Q: A tryptophan sits on one of the target's helices, beside another tryptophan and among several arginines. The target is an AAA+ ATPase domain-containing protein from a Deltaproteobacteria bacterium, and the binder is a 67-residue minibinder.

Target: MRARDNPFGVDRLHALRFRGPGVEALWARARDLGRGALVGAEGSGKTTLLHALAAHVHAQGFSTIWIQLRRDARELTAEHRAVLAPVGSDHVVFVDGADLLPRLDRWWLVRRTRVAAAILGTLHAPGWLPTLAQLSTSPALLDDLVRELTGRSVHELAVDRDALYARHHGNLRAALRELYDQFAVA

Starting binder: DEREEFEELSRMARRDIRRLRARPDGPESARAFEQLFEEIVESARHDVDAAADRLIALLHRLRQALQ

Folding the sequences together gives this model.
Amino acid sequence: MRARDNPFGVDRLHALRFRGPGVEALWARARDLGRGALVGAEGSGKTTLLHALAAHVHAQGFSTIWIQLRRDARELTAEHRAVLAPVGSDHVVFVDGADLLPRLDRWWLVRRTRVAAAILGTLHAPGWLPTLAQLSTSPALLDDLVRELTGRSVHELAVDRDALYARHHGNLRAALRELYDQFAVA
Amino acid sequence: DEREEFEELSRMARRDIRRLRARPDGPESARAFEQLFEEIVESARHDVDAAADRLIALLHRLRQALQ
């Protein structure tokens, strides 16, 4: 099977639609507070929802700035600081992995972005940004995503859904990645 | 609130200056940081927001010195 034919392909995972509170309502609340977070466990759809929110914000006429942090690169780099240099009142700043920031980098970021229209991030648990939405996962949500991606149920694909979900501890991105690998075997 | 933020940043700065002073070349290295820290703390009496900005810059320099 060619990678482009795999229904669980990486590009398709990034294109998954958000299901839950509308991005319009989330943005209205975030704008009122000036800051906020999407909260949930790894693989809960936080990053996907943050991207959808950014697209909505951009359509509203704001410029967007993206900061992405990883567990192996938690500190703000010179490149991160450079993209923040032009920040102004027409900007909204997005921080994926906001709970990874060391305390000093967080203080620097908050003060540097004070002029911005809003600062929005992802957290694994409620924390230093007000919670806009709490995202959770379930075996049923995994079922829904598989059906959306493939047009077929997990049963029709001969997938042991409960084992897959439990194996990844509710991380839907990891579960779907495993399905991608299974379908890539040719 | 801004005052609580400044106090937390101040605790971080005191801790880092103490760590720097404890190193073999620490007393000489730490002296300038301690003097600047005291100036920032005094300035906070008049403008805690501006003082916090200066304190964050000081903390970045302290982190580099401690590496």

How do the two fit together?

A: The starting binder has no reliable placement, so its contacts are unknown. All structures and binding effects here are predictions, not experimental findings. Each design is compared with the parent, the best so far.

Q: What about leucine in place of the binder's Met12, with alanine in place of Leu59?

A: The design ties with the parent in silico. Its placement stays uncertain, and neither swap is kept.

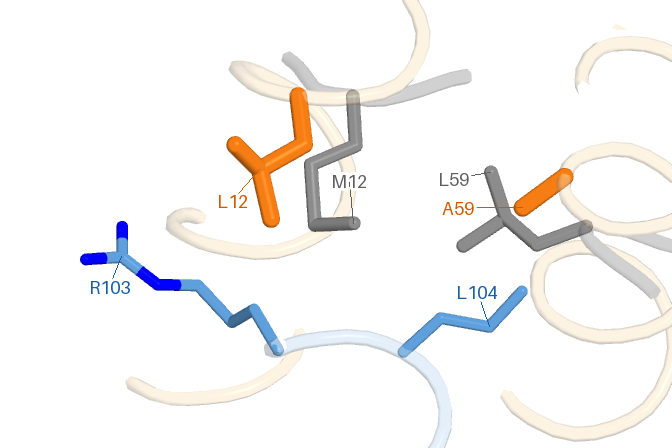
Leucine for Met12 and alanine for Leu59 near target Arg103 and Leu104, with old side chains gray, new ones orange and target residues blue. Each close-up shows one of several predicted models, with close polar atoms joined by dashes; the text follows the consensus of the predictions, so the two can differ.

Q: Aspartate in place of Glu8, and proline in place of Arg63?

A: In silico, little changes. There is still no dependable pose to interpret.

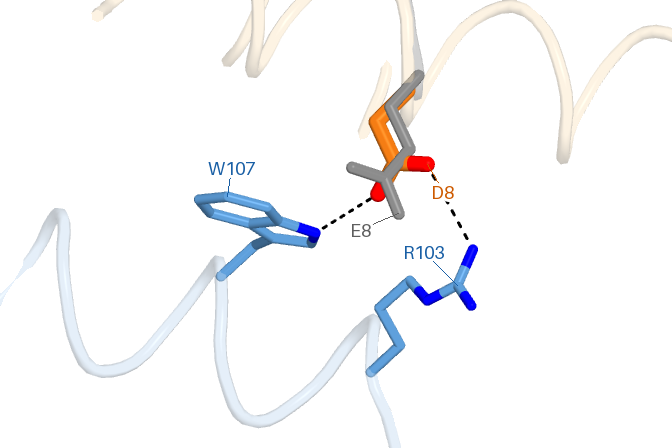
Aspartate for Glu8, with target Arg103 and Trp107.

Q: Arginine in place of Glu8, and proline in place of Ala52?

A: This pair underperforms in silico and settles on no clear pose. Proline may disrupt the third helix, but the charge reversal could also be responsible.

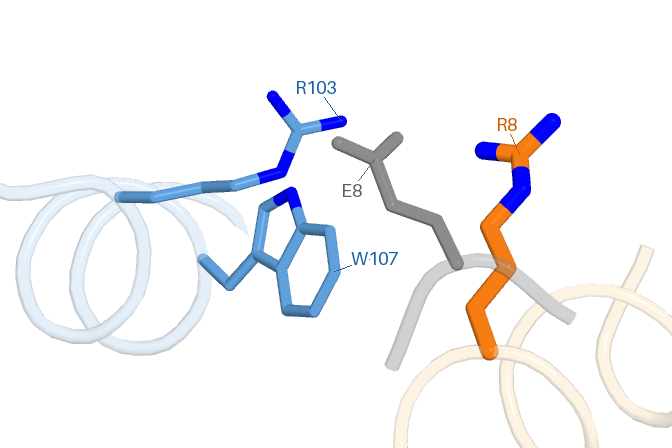
Arginine for Glu8, with target Arg103 and Trp107.

Q: Isoleucine in place of Ala13, in the first helix?

A: It underperforms the parent in silico. With the placement unresolved, contacts offer no explanation.

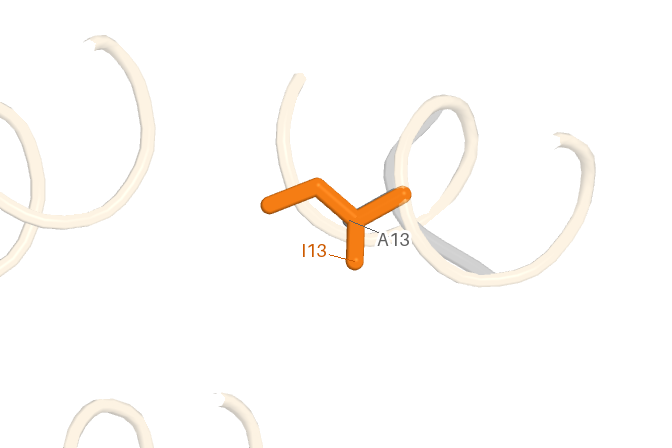
Isoleucine for Ala13, the old binder overlaid on the new pose, with no target residue close enough to draw.

Q: Methionine in place of Leu59, in the third helix?

A: The two are level in silico, and the pose remains doubtful.

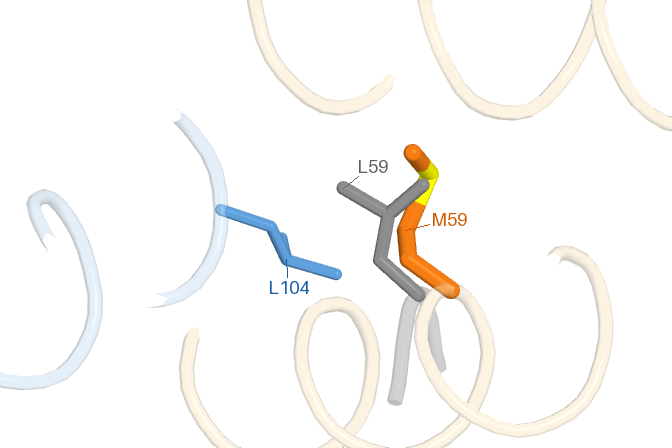
Methionine for Leu59, with target Leu104.

Q: Glycine in place of Leu59?

A: Glycine outperforms leucine in silico, and this design becomes the parent. A credible pose appears, with Gly59 grazing the target's Leu104. Losing the side chain may let the helix approach more closely; even alanine, albeit paired with another swap, brings no such gain.

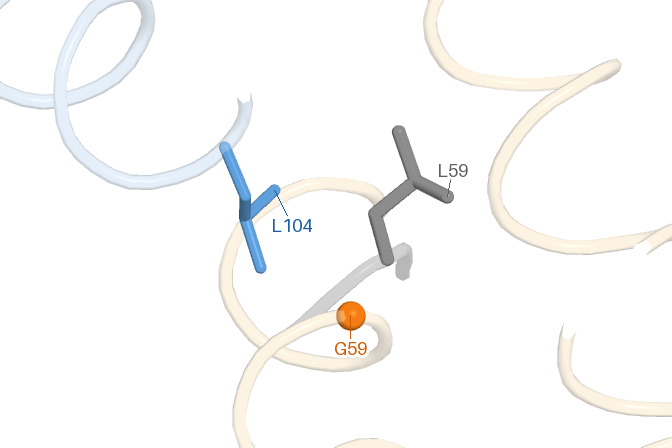
Glycine for Leu59, with target Leu104.

Q: Arginine in place of Glu39, in the second helix?

A: Glu39 has no consistent contact with the target, and the swap is neutral in silico. Arginine finds no lasting partner either, which probably explains the tie.

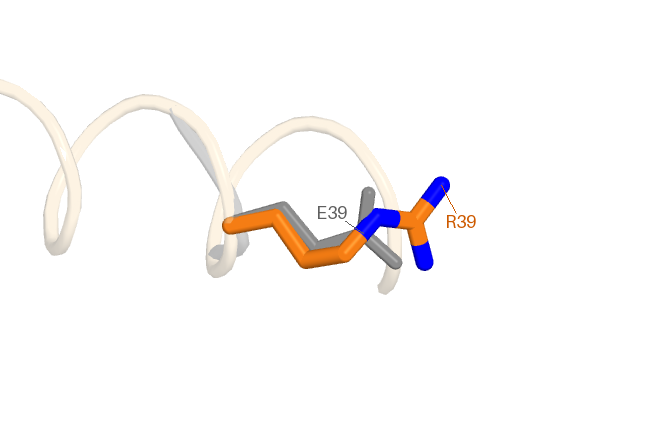
Arginine for Glu39, the old binder overlaid on the new pose, with no target residue close enough to draw.

Q: Glutamine in place of Glu8, and asparagine in place of Asp49?

A: Glu8 rests against the target's Arg103 and Trp107, forming a salt bridge with Arg103. Asp49 has salt bridges to target Arg111 and Arg114, plus a backbone hydrogen bond to Arg111. The design matches the parent in silico and is set aside. Gln8 hydrogen-bonds to Arg103 and still meets Trp107, while Asn49 keeps the backbone bond. Those salt bridges seem dispensable.

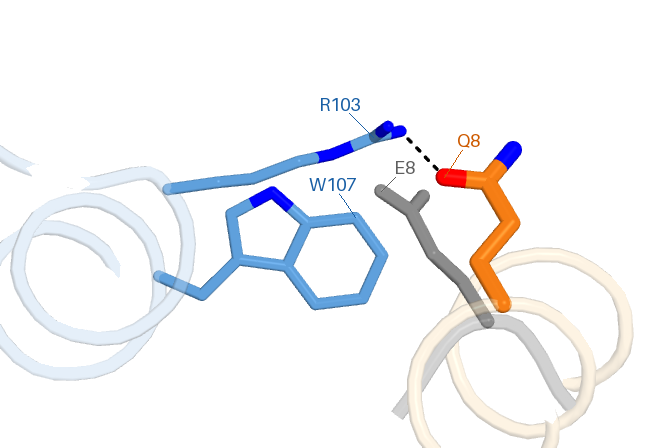
Glutamine for Glu8, with target Arg103 and Trp107.

Q: Aspartate in place of Leu9?

A: Leu9 lies against the target's Trp107. The design underperforms by a wide margin in silico, and its placement becomes unreliable. A charged group probably cannot replace a hydrocarbon against the indole ring, since it is costly to strip of water.

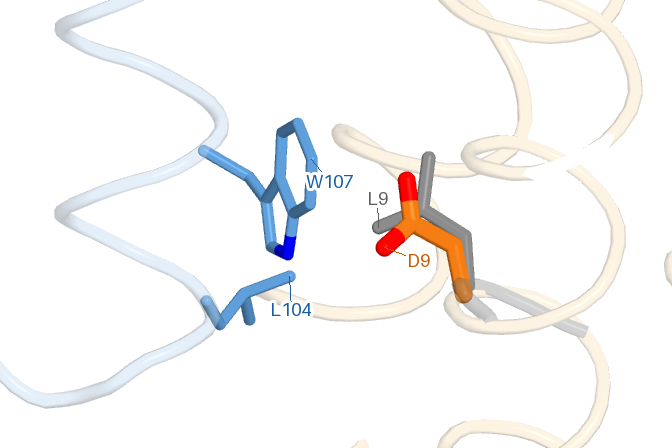
Aspartate for Leu9, overlaid on the earlier design's pose, with target Leu104 and Trp107.

Q: Serine in place of Asp49?

A: Asp49 still has its salt bridges to target Arg111 and Arg114 and its backbone bond. Serine outperforms it in silico and is carried forward. The salt bridges go, but Ser49 keeps the backbone bond and adds a hydrogen bond to Arg111. A small hydroxyl may fit here better than aspartate or asparagine.

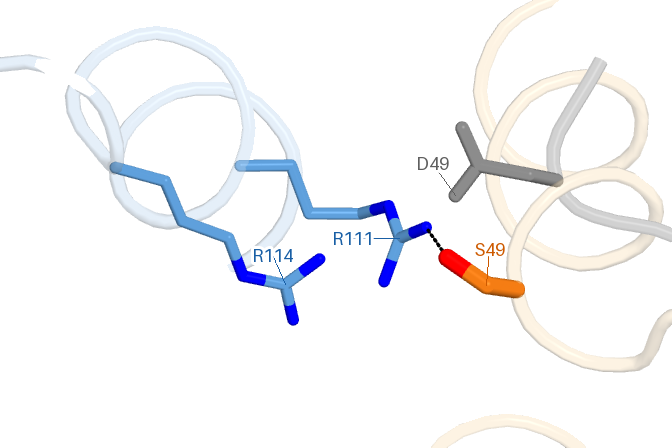
Serine for Asp49, with target Arg111 and Arg114.

Q: Isoleucine in place of Leu9, and serine in place of Ala52?

A: Leu9 packs against target Trp107, and Ala52 only brushes target Arg111. In silico the pair greatly outperforms the parent, so both stay. Each new residue keeps its predecessor's contact, while the binder's Met12 now reaches Trp107 and its Ile56 leaves Arg111. Closer packing around the tryptophan may be the reason, though neither swap can be credited alone.

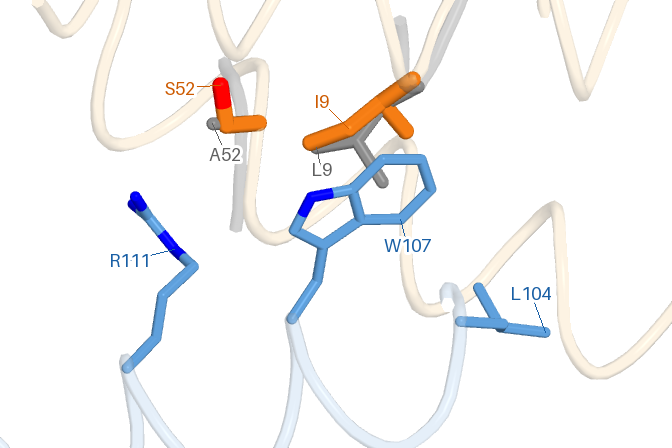
Isoleucine for Leu9 and serine for Ala52, with target Leu104, Trp107 and Arg111.

Q: Glutamate in place of Asp53, and leucine in place of Arg63?

A: Asp53 forms a salt bridge with target Arg111. Arg63 lies against target Glu75 and pairs with both Glu75 and Asp105, though it is also near the like-charged Arg81. The design underperforms heavily in silico and loses its defined pose. Leucine cannot pair with acids, and the longer glutamate may misplace its charge; either could contribute.

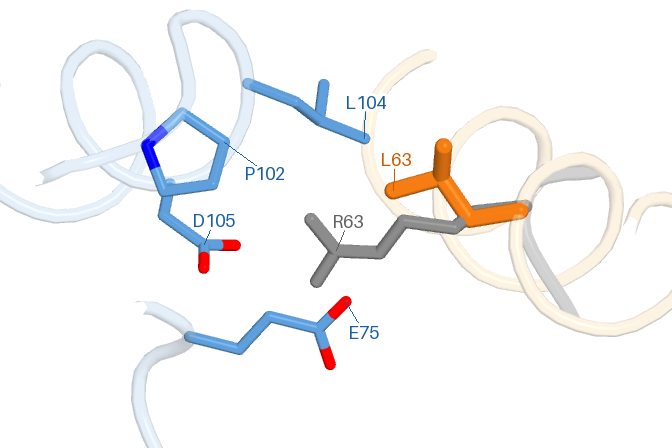
Leucine for Arg63, with target Glu75, Pro102, Leu104 and Asp105.

Q: Phenylalanine in place of His60, and arginine in place of Gln67?

A: His60 hydrogen-bonds to target Arg81 and packs against Leu104 and Trp108, while the terminal Gln67 has no regular partner. Together the swaps outperform the parent in silico, and both are kept. Phe60 gives up the hydrogen bond but touches Leu104, Asp105 and Trp108, and Arg67 forms a salt bridge with target Glu75. The more hydrophobic ring, the new charge pair or both may help.

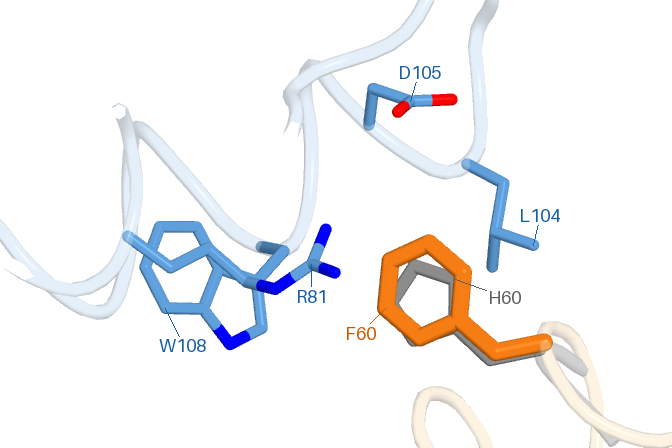
Phenylalanine for His60, with target Arg81, Leu104, Asp105 and Trp108.

Q: Isoleucine in place of Arg63?

A: Arg63 leans on target Glu75 and bridges to Glu75 and Asp105. The result underperforms in silico. The binder adopts another pose, with Ile63 against target Arg111 and Arg114, suggesting that the arginine's salt bridges help hold the parent's orientation.

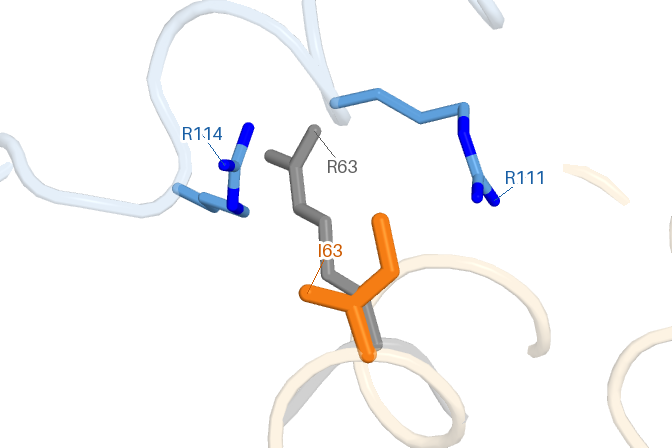
Isoleucine for Arg63, the old binder overlaid on the new pose, with target Arg111 and Arg114.

Q: Arginine in place of both Glu5 and Ser49?

A: Glu5 touches target Trp107 and forms salt bridges with Arg111 and Arg114, while Ser49 hydrogen-bonds to Arg111. In silico this design severely underperforms. The binder relocates: Arg5 pairs with target Asp181 near Arg177, and Arg49 with target Glu42 near Arg173. The original site's arginines probably repel the added positive charge, though the two swaps cannot be separated.

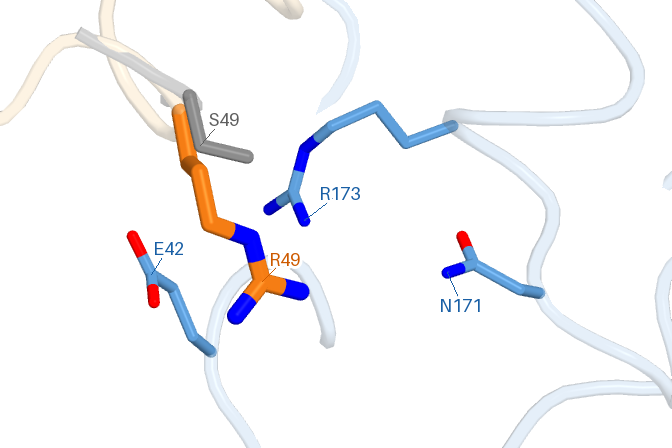
Arginine for Ser49, the old binder overlaid on the new pose, with target Glu42, Asn171 and Arg173.

Q: Which design is best overall?

A: The one carrying Ile9, Ser49, Ser52, Gly59, Phe60 and Arg67. It far outperforms the start in silico, with a confidently predicted interface.

Final binder: DEREEFEEISRMARRDIRRLRARPDGPESARAFEQLFEEIVESARHDVSAASDRLIALGFRLRQALR

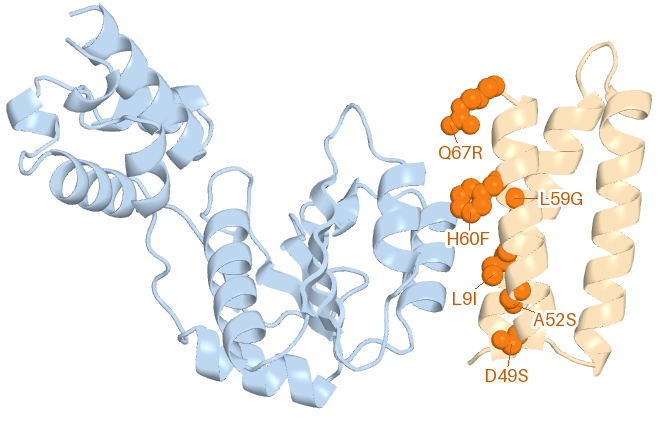
The final complex, with the target pale blue, the binder pale orange and side chains that differ from the start as orange spheres.

Q: What does this target want from a binder?

A: The predictions favor hydrophobic side chains around the target's Leu104, Trp107 and Trp108. The binder's Ile9 and Met12 cover Trp107, Ile56 touches all three, and Phe60 meets Leu104 and Trp108, with glycine preferred at position 59.

Around that core, they favor complementary polar groups. Binder Glu5 and Asp53 pair with target Arg111, Glu5 also reaches Arg114, and the small Ser49 supplies hydrogen bonding. Binder Arg63 pairs with target Glu75 and Asp105, and Arg67 with Glu75. Not every salt bridge appears necessary, as positions 8 and 49 show.

The predictions argue against aspartate at position 9, a hydrophobic replacement for Arg63, and arginines together at positions 5 and 49, facing the target's own positive charges.